Biochemist: The target is the ParE toxin of a type II toxin-antitoxin system, parDE, from an uncultured archaeon.

Target sequence: MVNFEVLIDEDAQKFLDNLPEKNQENVRSKLMLLEEDPFPGPGGNKELLNPKQKKLYRLHISRNYTAFYHIFSEEKTVRILWLGHIGQAHNLYGRFKN

Starting binder: QSLKEFAKERGVLTPEPPEPKAGFWVPRLNPKNGGSPLYVFARSKETVEEKAKKVTEIMKKAYEEYLKSEESEESEENQ

Computed backbone of the complex, before any changes:
């Protein structure tokens, strides 16, 4: 039983579509886990980055990828705002902290 | 009525993006977000149908809330 629907922004989808097929399957599998539990827990791969304003969450996928997302608890949706390589995440971090 | 047709009638439909390799896309209905599409993963044909129903309901509800927020802003402006 899924608790949340994962909705992916266009830019994140474009990044996913450009990955090799094996990597796409791995990333999709990790993102789908957010359907059951998008909140940080003992596993450490999910983290709340900015509690002061609009809450922004980060999911590490393998050792190579990062996803930034919002949780909408009333609507039961998770919005993936960005997906990319870990190195690129630092350049975009400030854009999502509004 | 499909979410794409609903969005088209309201003038909020974005240019059609490429079809995803798995799943489907839906238009955003709130013009403040620029109308860019949102993508939904689905592993099977049956899951696509089920998810499409849930997402359509969610997106229409969000649009209704958007309209209410504009109505409130208009009232404040008039005072």

All structures and binding outcomes here are computed rather than measured.

The first step makes K4R and E65K in the binder. Would you keep this variant or drop it?

Structural biologist: Keep it; predicted binding improves, so it becomes the reference. Binder E65 sits near the target's like-charged E75, whereas lysine forms a salt bridge with target E74. Position 4 makes no lasting contact, so the charge reversal is the likelier cause, though it isn't isolated.

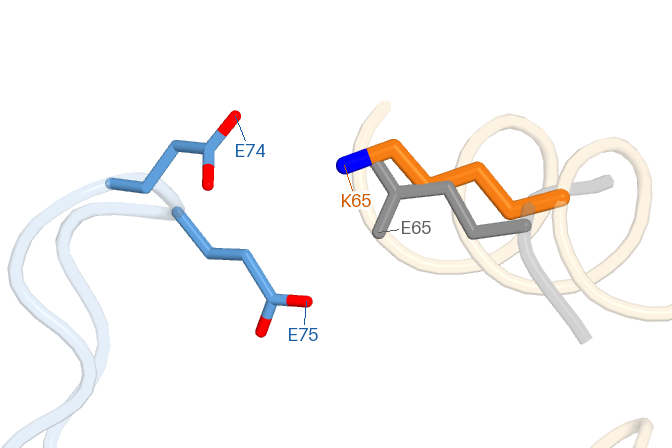
E65K beside target E74 and E75, with the old side chain gray, the new one orange and target residues blue. Dashes in these pictures mark polar contacts in a single prediction; the discussion ignores those that don't recur across predictions.

Biochemist: If we swap in R28F, K54I, V55A and I58V, does the binder hold on any differently?

Structural biologist: Yes, the modelled hold is far weaker. Binder position 28 trades its salt bridge with target D9 for contact with L7. Along the second helix, I54 loses target E5 and A55 only grazes L7, while V58 lies against E75 and T77. The pose shifts, and binder F41 leaves target I8 and L16.

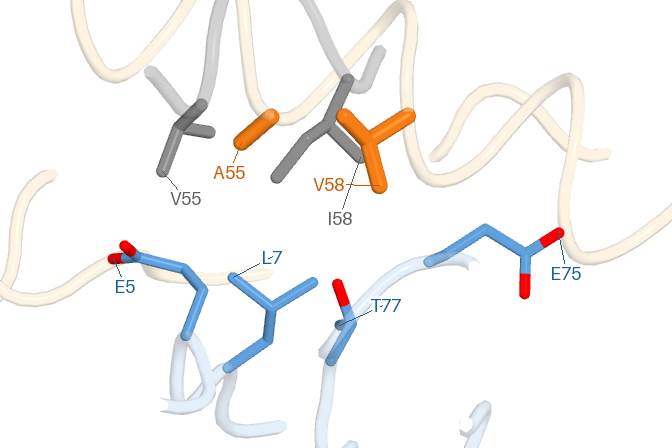
I58V and V55A with target E5, L7, E75 and T77.

Biochemist: Does K8E with A22G show enhanced affinity over the reference?

Structural biologist: No, predicted affinity is greatly diminished, and the binder can't be placed reliably. In the reference, its loop residue A22 rests against target R28, while K8 has no steady partner. Glycine might loosen that loop, but I can't separate the mutations.

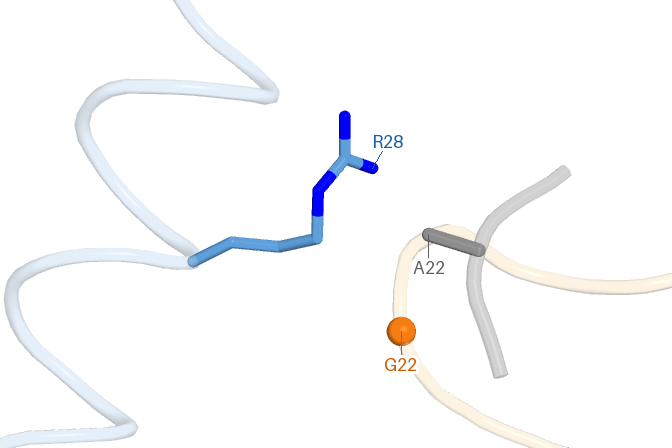
A22G near target R28, with the variant laid onto the earlier pose.

Biochemist: Keep or drop Y39T with V55I?

Structural biologist: Drop it; computed binding suffers badly. Binder strand position 39 keeps its backbone hydrogen bond with target I8 and still meets Q13, but threonine no longer covers E10. Binder I55 moves from target L7 to E5. Losing either the broad ring or the L7 contact could matter.

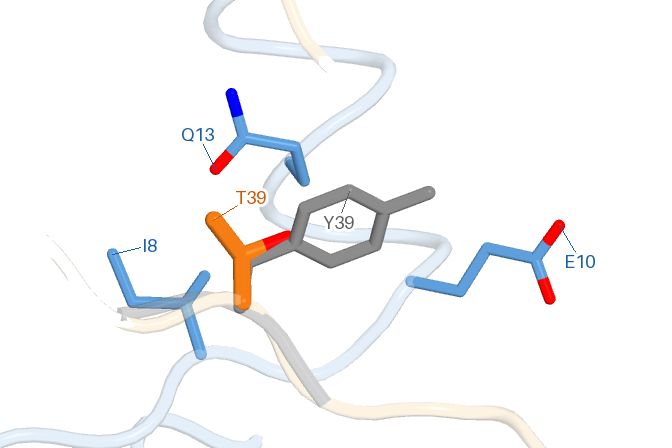
Y39T with target I8, E10 and Q13.

Biochemist: Do A22G and S36G change the binder's hold?

Structural biologist: Yes, it is predicted to slip considerably. Binder G22 loses target R28, and G36 only brushes E10. Binder V55 also leaves target L7 for E5. Glycines in both loops may add too much flexibility for this pose.

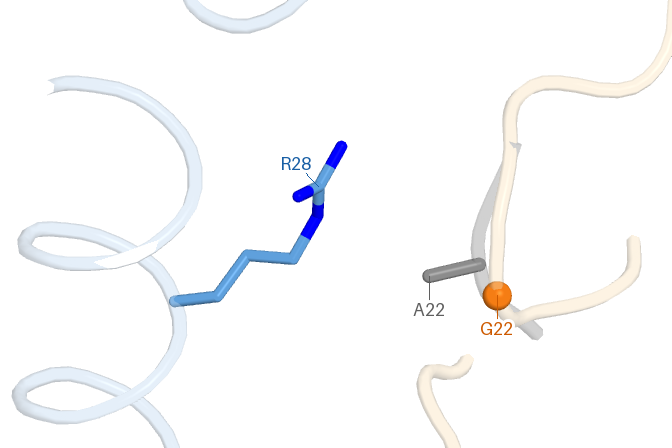
A22G beside target R28.

Biochemist: Is affinity enhanced by R4S, R28K, K54I and S75E?

Structural biologist: No, it is diminished in the prediction. Lysine at binder position 28 keeps the charge but loses the salt bridge with target D9, perhaps because it lacks arginine's reach. Binder I54 still meets target E5, and positions 4 and 75 stay unengaged.

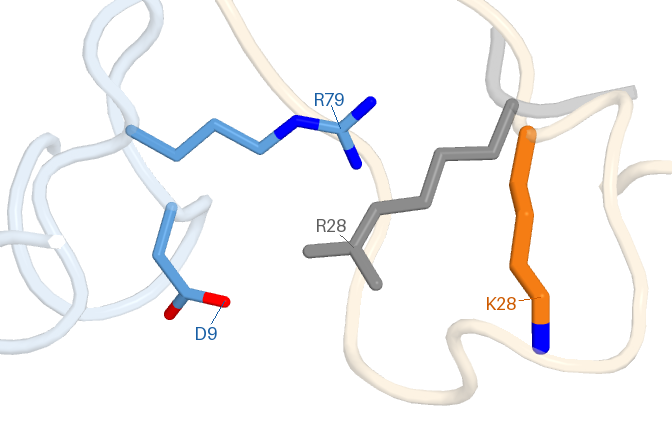
R28K with target D9 and R79.

Biochemist: Would you keep E19R, K21E, R28K and S75E together?

Structural biologist: Drop them; predicted binding falls steeply, with no trustworthy placement. The reference's D9 salt bridge is again at risk, and two charges reverse on a binder strand where K21 only skims target Q24. I can't assign the blame.

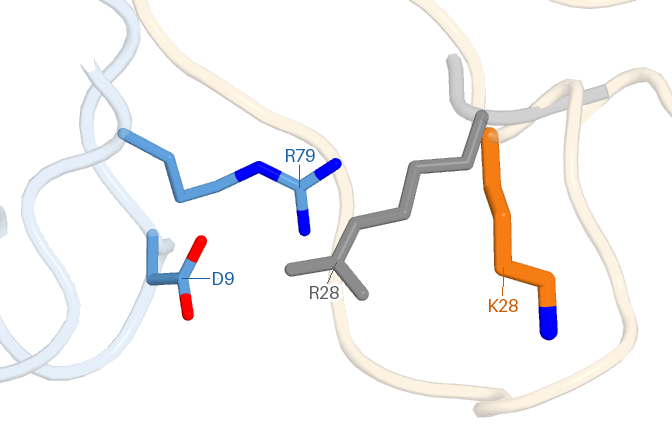
R28K with target D9 and R79.

Biochemist: If we swap in K8E and P27I, does the hold differ?

Structural biologist: Yes, the modelled binder holds on far better, and this becomes the reference. Neither position steadily touches the target before or after, so direct contacts don't explain it. The pose shifts: binder Q1 and L3 reach target F72, L38 leaves L7 and R79, and binder R28 escapes the like charge of target R79. Position 27 lies in a strand, so replacing proline may restore backbone hydrogen bonding within the binder, but that is an inference.

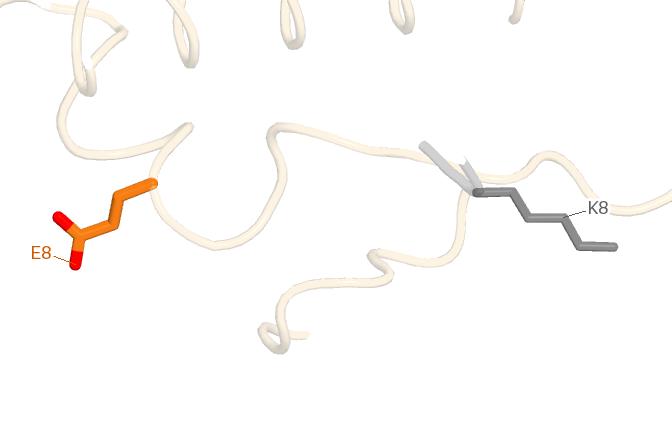
K8E, with the old binder laid onto the new pose and no target residue close enough to draw.

Biochemist: Do P17E, A22G, K54T and T56I enhance affinity?

Structural biologist: Yes, computed affinity is enhanced, and all four carry forward. Binder G22 gives up target E21 and Q24 and just grazes E25. T54 stays against target E5 without lysine's salt bridge, which binder K51 now supplies. Binder K21 gains target R28 and L38 regains R79, while the F72 contacts vanish. Positions 17 and 56 have no steady partners. No mutation gets sole credit, but A22G evidently depends on its context.

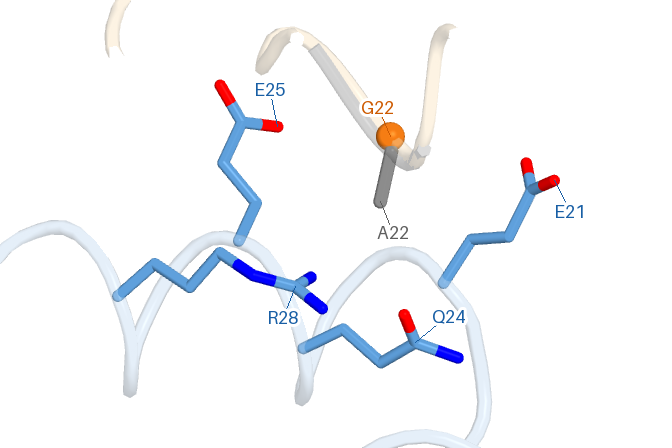
A22G with target E21, Q24, E25 and R28.

Biochemist: Keep or drop K21A with F24Y?

Structural biologist: Either way; predicted binding hardly shifts, so the reference stands. Binder A21 loses the salt bridge with target D17. Y24 keeps phenylalanine's contacts with target E25, R28 and M32 and adds a hydrogen bond to the S29 backbone, while binder R43 loses its bond to S29. Gains and losses may cancel.

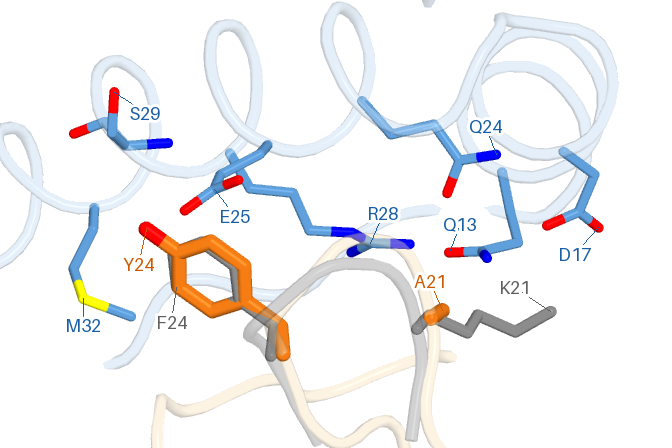
F24Y and K21A with target D17, E25, R28, S29 and M32.

Biochemist: Does the hold change with R28P and L38V?

Structural biologist: Not really; the prediction is much as before. Binder R28 now only skims target E10, so proline has little contact to lose. V38 lightly touches target L7 through D9 and R79, where leucine lay against R79. Binder S36 takes over from Y39 in hydrogen bonding to target E10, which may compensate.

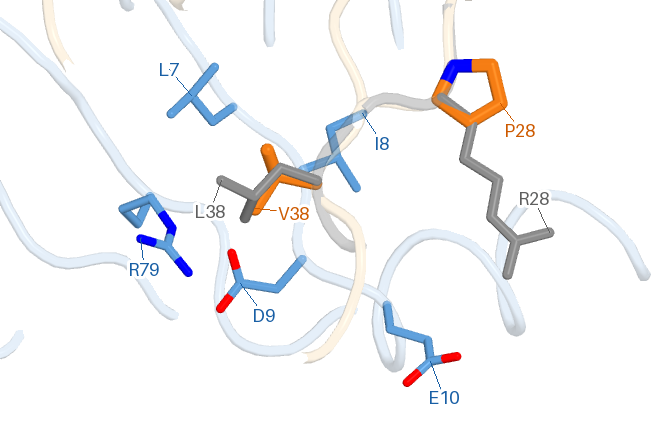
L38V and R28P with target L7, I8, D9, E10 and R79.

Biochemist: Is affinity enhanced with F24W, L38V, Y39H and V40D?

Structural biologist: No, modelled affinity is diminished. Binder W24 adds a hydrogen bond to the target's E25 backbone, and V38 moves from R79 to L7 and D9. H39 keeps its hydrogen bonds but no longer nestles against target I8 and E10. Binder D40 puts a negative charge beside target E5 and greasy L7. That mismatch and the smaller ring at 39 are my suspects.

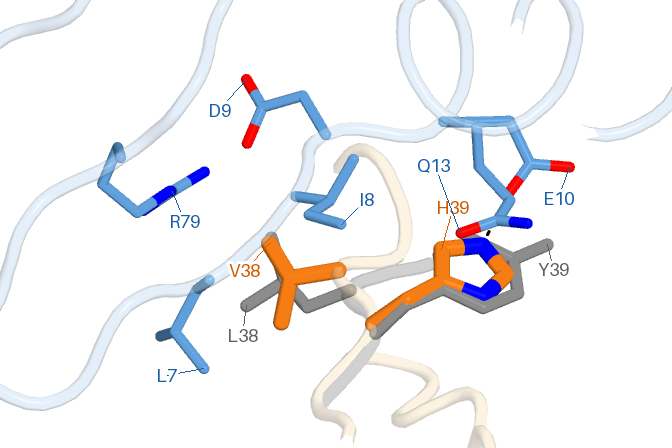
Y39H and L38V with target L7, I8, D9, E10, Q13 and R79.

Biochemist: Would you keep F24M, F41Y, K51I and K65R?

Structural biologist: Drop them; predicted binding suffers severely, and no credible pose emerges. In the reference, binder F24 and F41 share target R28 and M32, and F41 also meets V6, I8 and L31, a greasy setting that may not suit a hydroxyl. K51I removes the charge pairing with target E5 and E35, while K65R retains the charge facing E74. Several losses could combine.

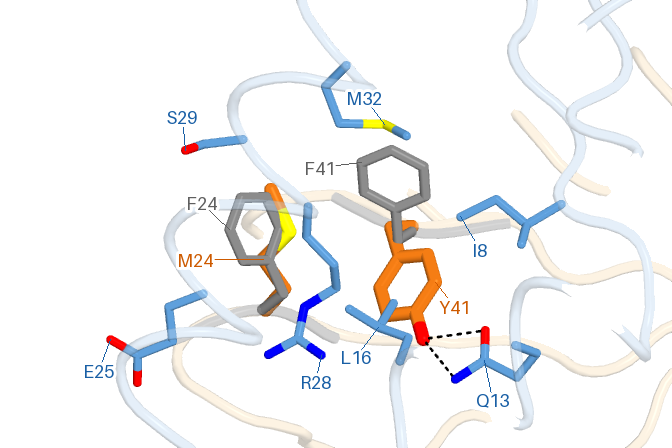
F41Y and F24M with target I8, L16, E25, R28 and M32.

Biochemist: If we swap in R28K and A62L, is the hold any different?

Structural biologist: Not really, by the prediction. Binder K28 loses a faint touch on target E10, and L62 reaches target E75 from the second helix. Binder Y39 loses its hydrogen bond to E10. Position 28 appears to matter little in this pose.

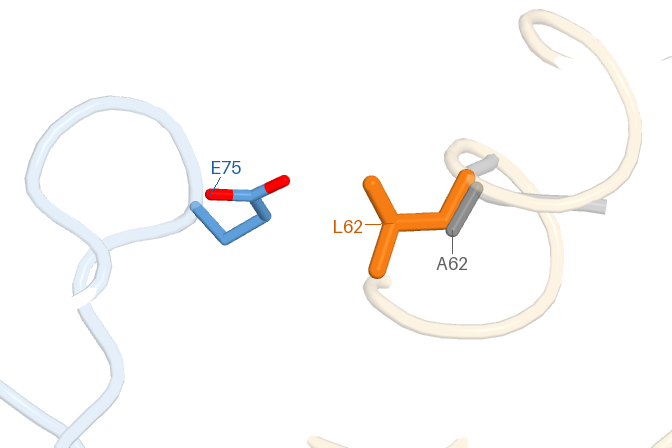
A62L beside target E75.

Biochemist: Do I58L and M59K enhance affinity over the reference?

Structural biologist: No, the expected affinity is comparable. Binder L58 only brushes target E75 and T77, where isoleucine sat snugly. The previously unengaged position 59 gains a salt bridge with target E75 but brings its charge near R79, which binder L38 leaves. These effects plausibly offset each other.

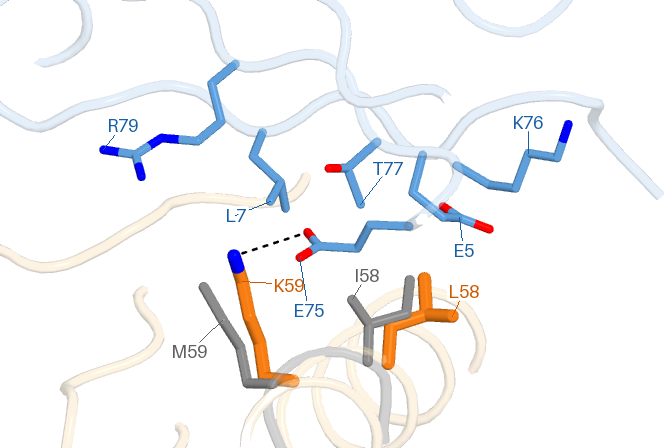
I58L and M59K with target E75, T77 and R79.

Biochemist: Keep or drop R28M, Y39F, V40F and K65F?

Structural biologist: Drop them; computed binding suffers. Binder F65 loses the salt bridge with target E74. F39 preserves tyrosine's packing and backbone bond but cannot hydrogen bond to E10 through its side chain. F40 settles against target L7, binder F41 leaves V6, and M28 finds no partner. Since the E10 bond was lost earlier at little apparent cost, I suspect K65F more.

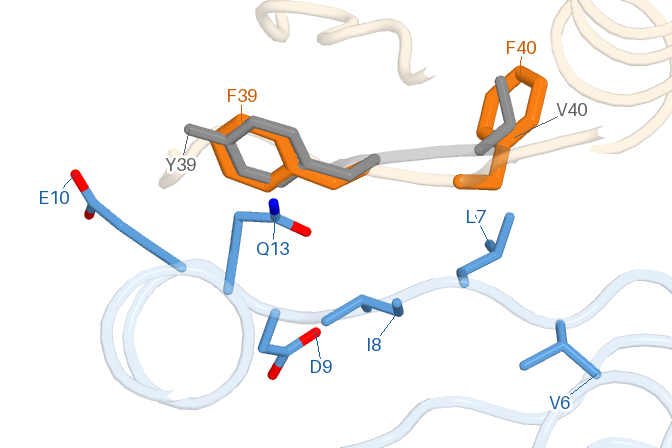
Y39F and V40F with target V6, L7, I8, E10 and Q13.

Biochemist: Which design comes out best overall?

Structural biologist: The one carrying K4R, K8E, P17E, A22G, P27I, K54T, T56I and E65K. It is predicted to bind far better than the start, with a confidently modelled interface.

Its sequence: QSLREFAEERGVLTPEEPEPKGGFWVIRLNPKNGGSPLYVFARSKETVEEKAKTVIEIMKKAYEKYLKSEESEESEENQ

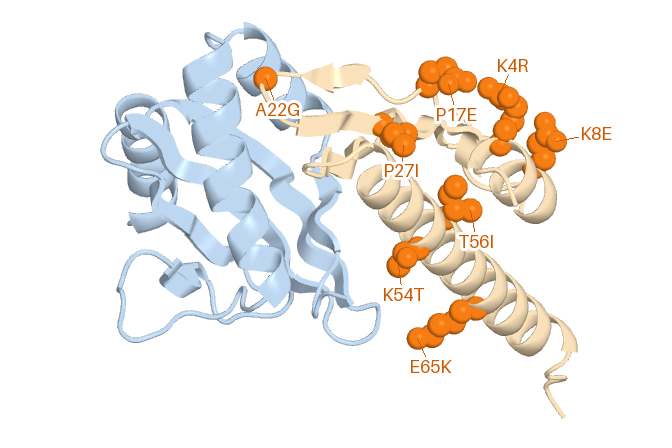
The final complex, with the target pale blue, the binder pale orange and side chains that differ from the start as orange spheres.

Biochemist: What does this target want from a binder?

Structural biologist: The predictions favor a binder strand paired with the backbone of target I8, with a large aromatic such as Y39 covering I8, E10 and Q13. They favor aromatics at binder 24 and 41 over target R28 and M32, with F41 reaching the hydrophobic V6, I8 and L31. On the second helix, binder V55 suits target L7, and I58 suits E75 and T77.

Around that core, they favor positive charges facing acids: binder K65 at target E74, K51 at E5 and E35, R43 at E25, and the seemingly less essential K21 at D17. Isoleucine in place of proline at binder 27 may help indirectly, while position 28 is tolerant in the final pose.

They argue against acids facing target E5 or E75, shrinking binder 39, and stripping the charge from 51 or 65. Because these mutations all come in groups, each preference remains an inference.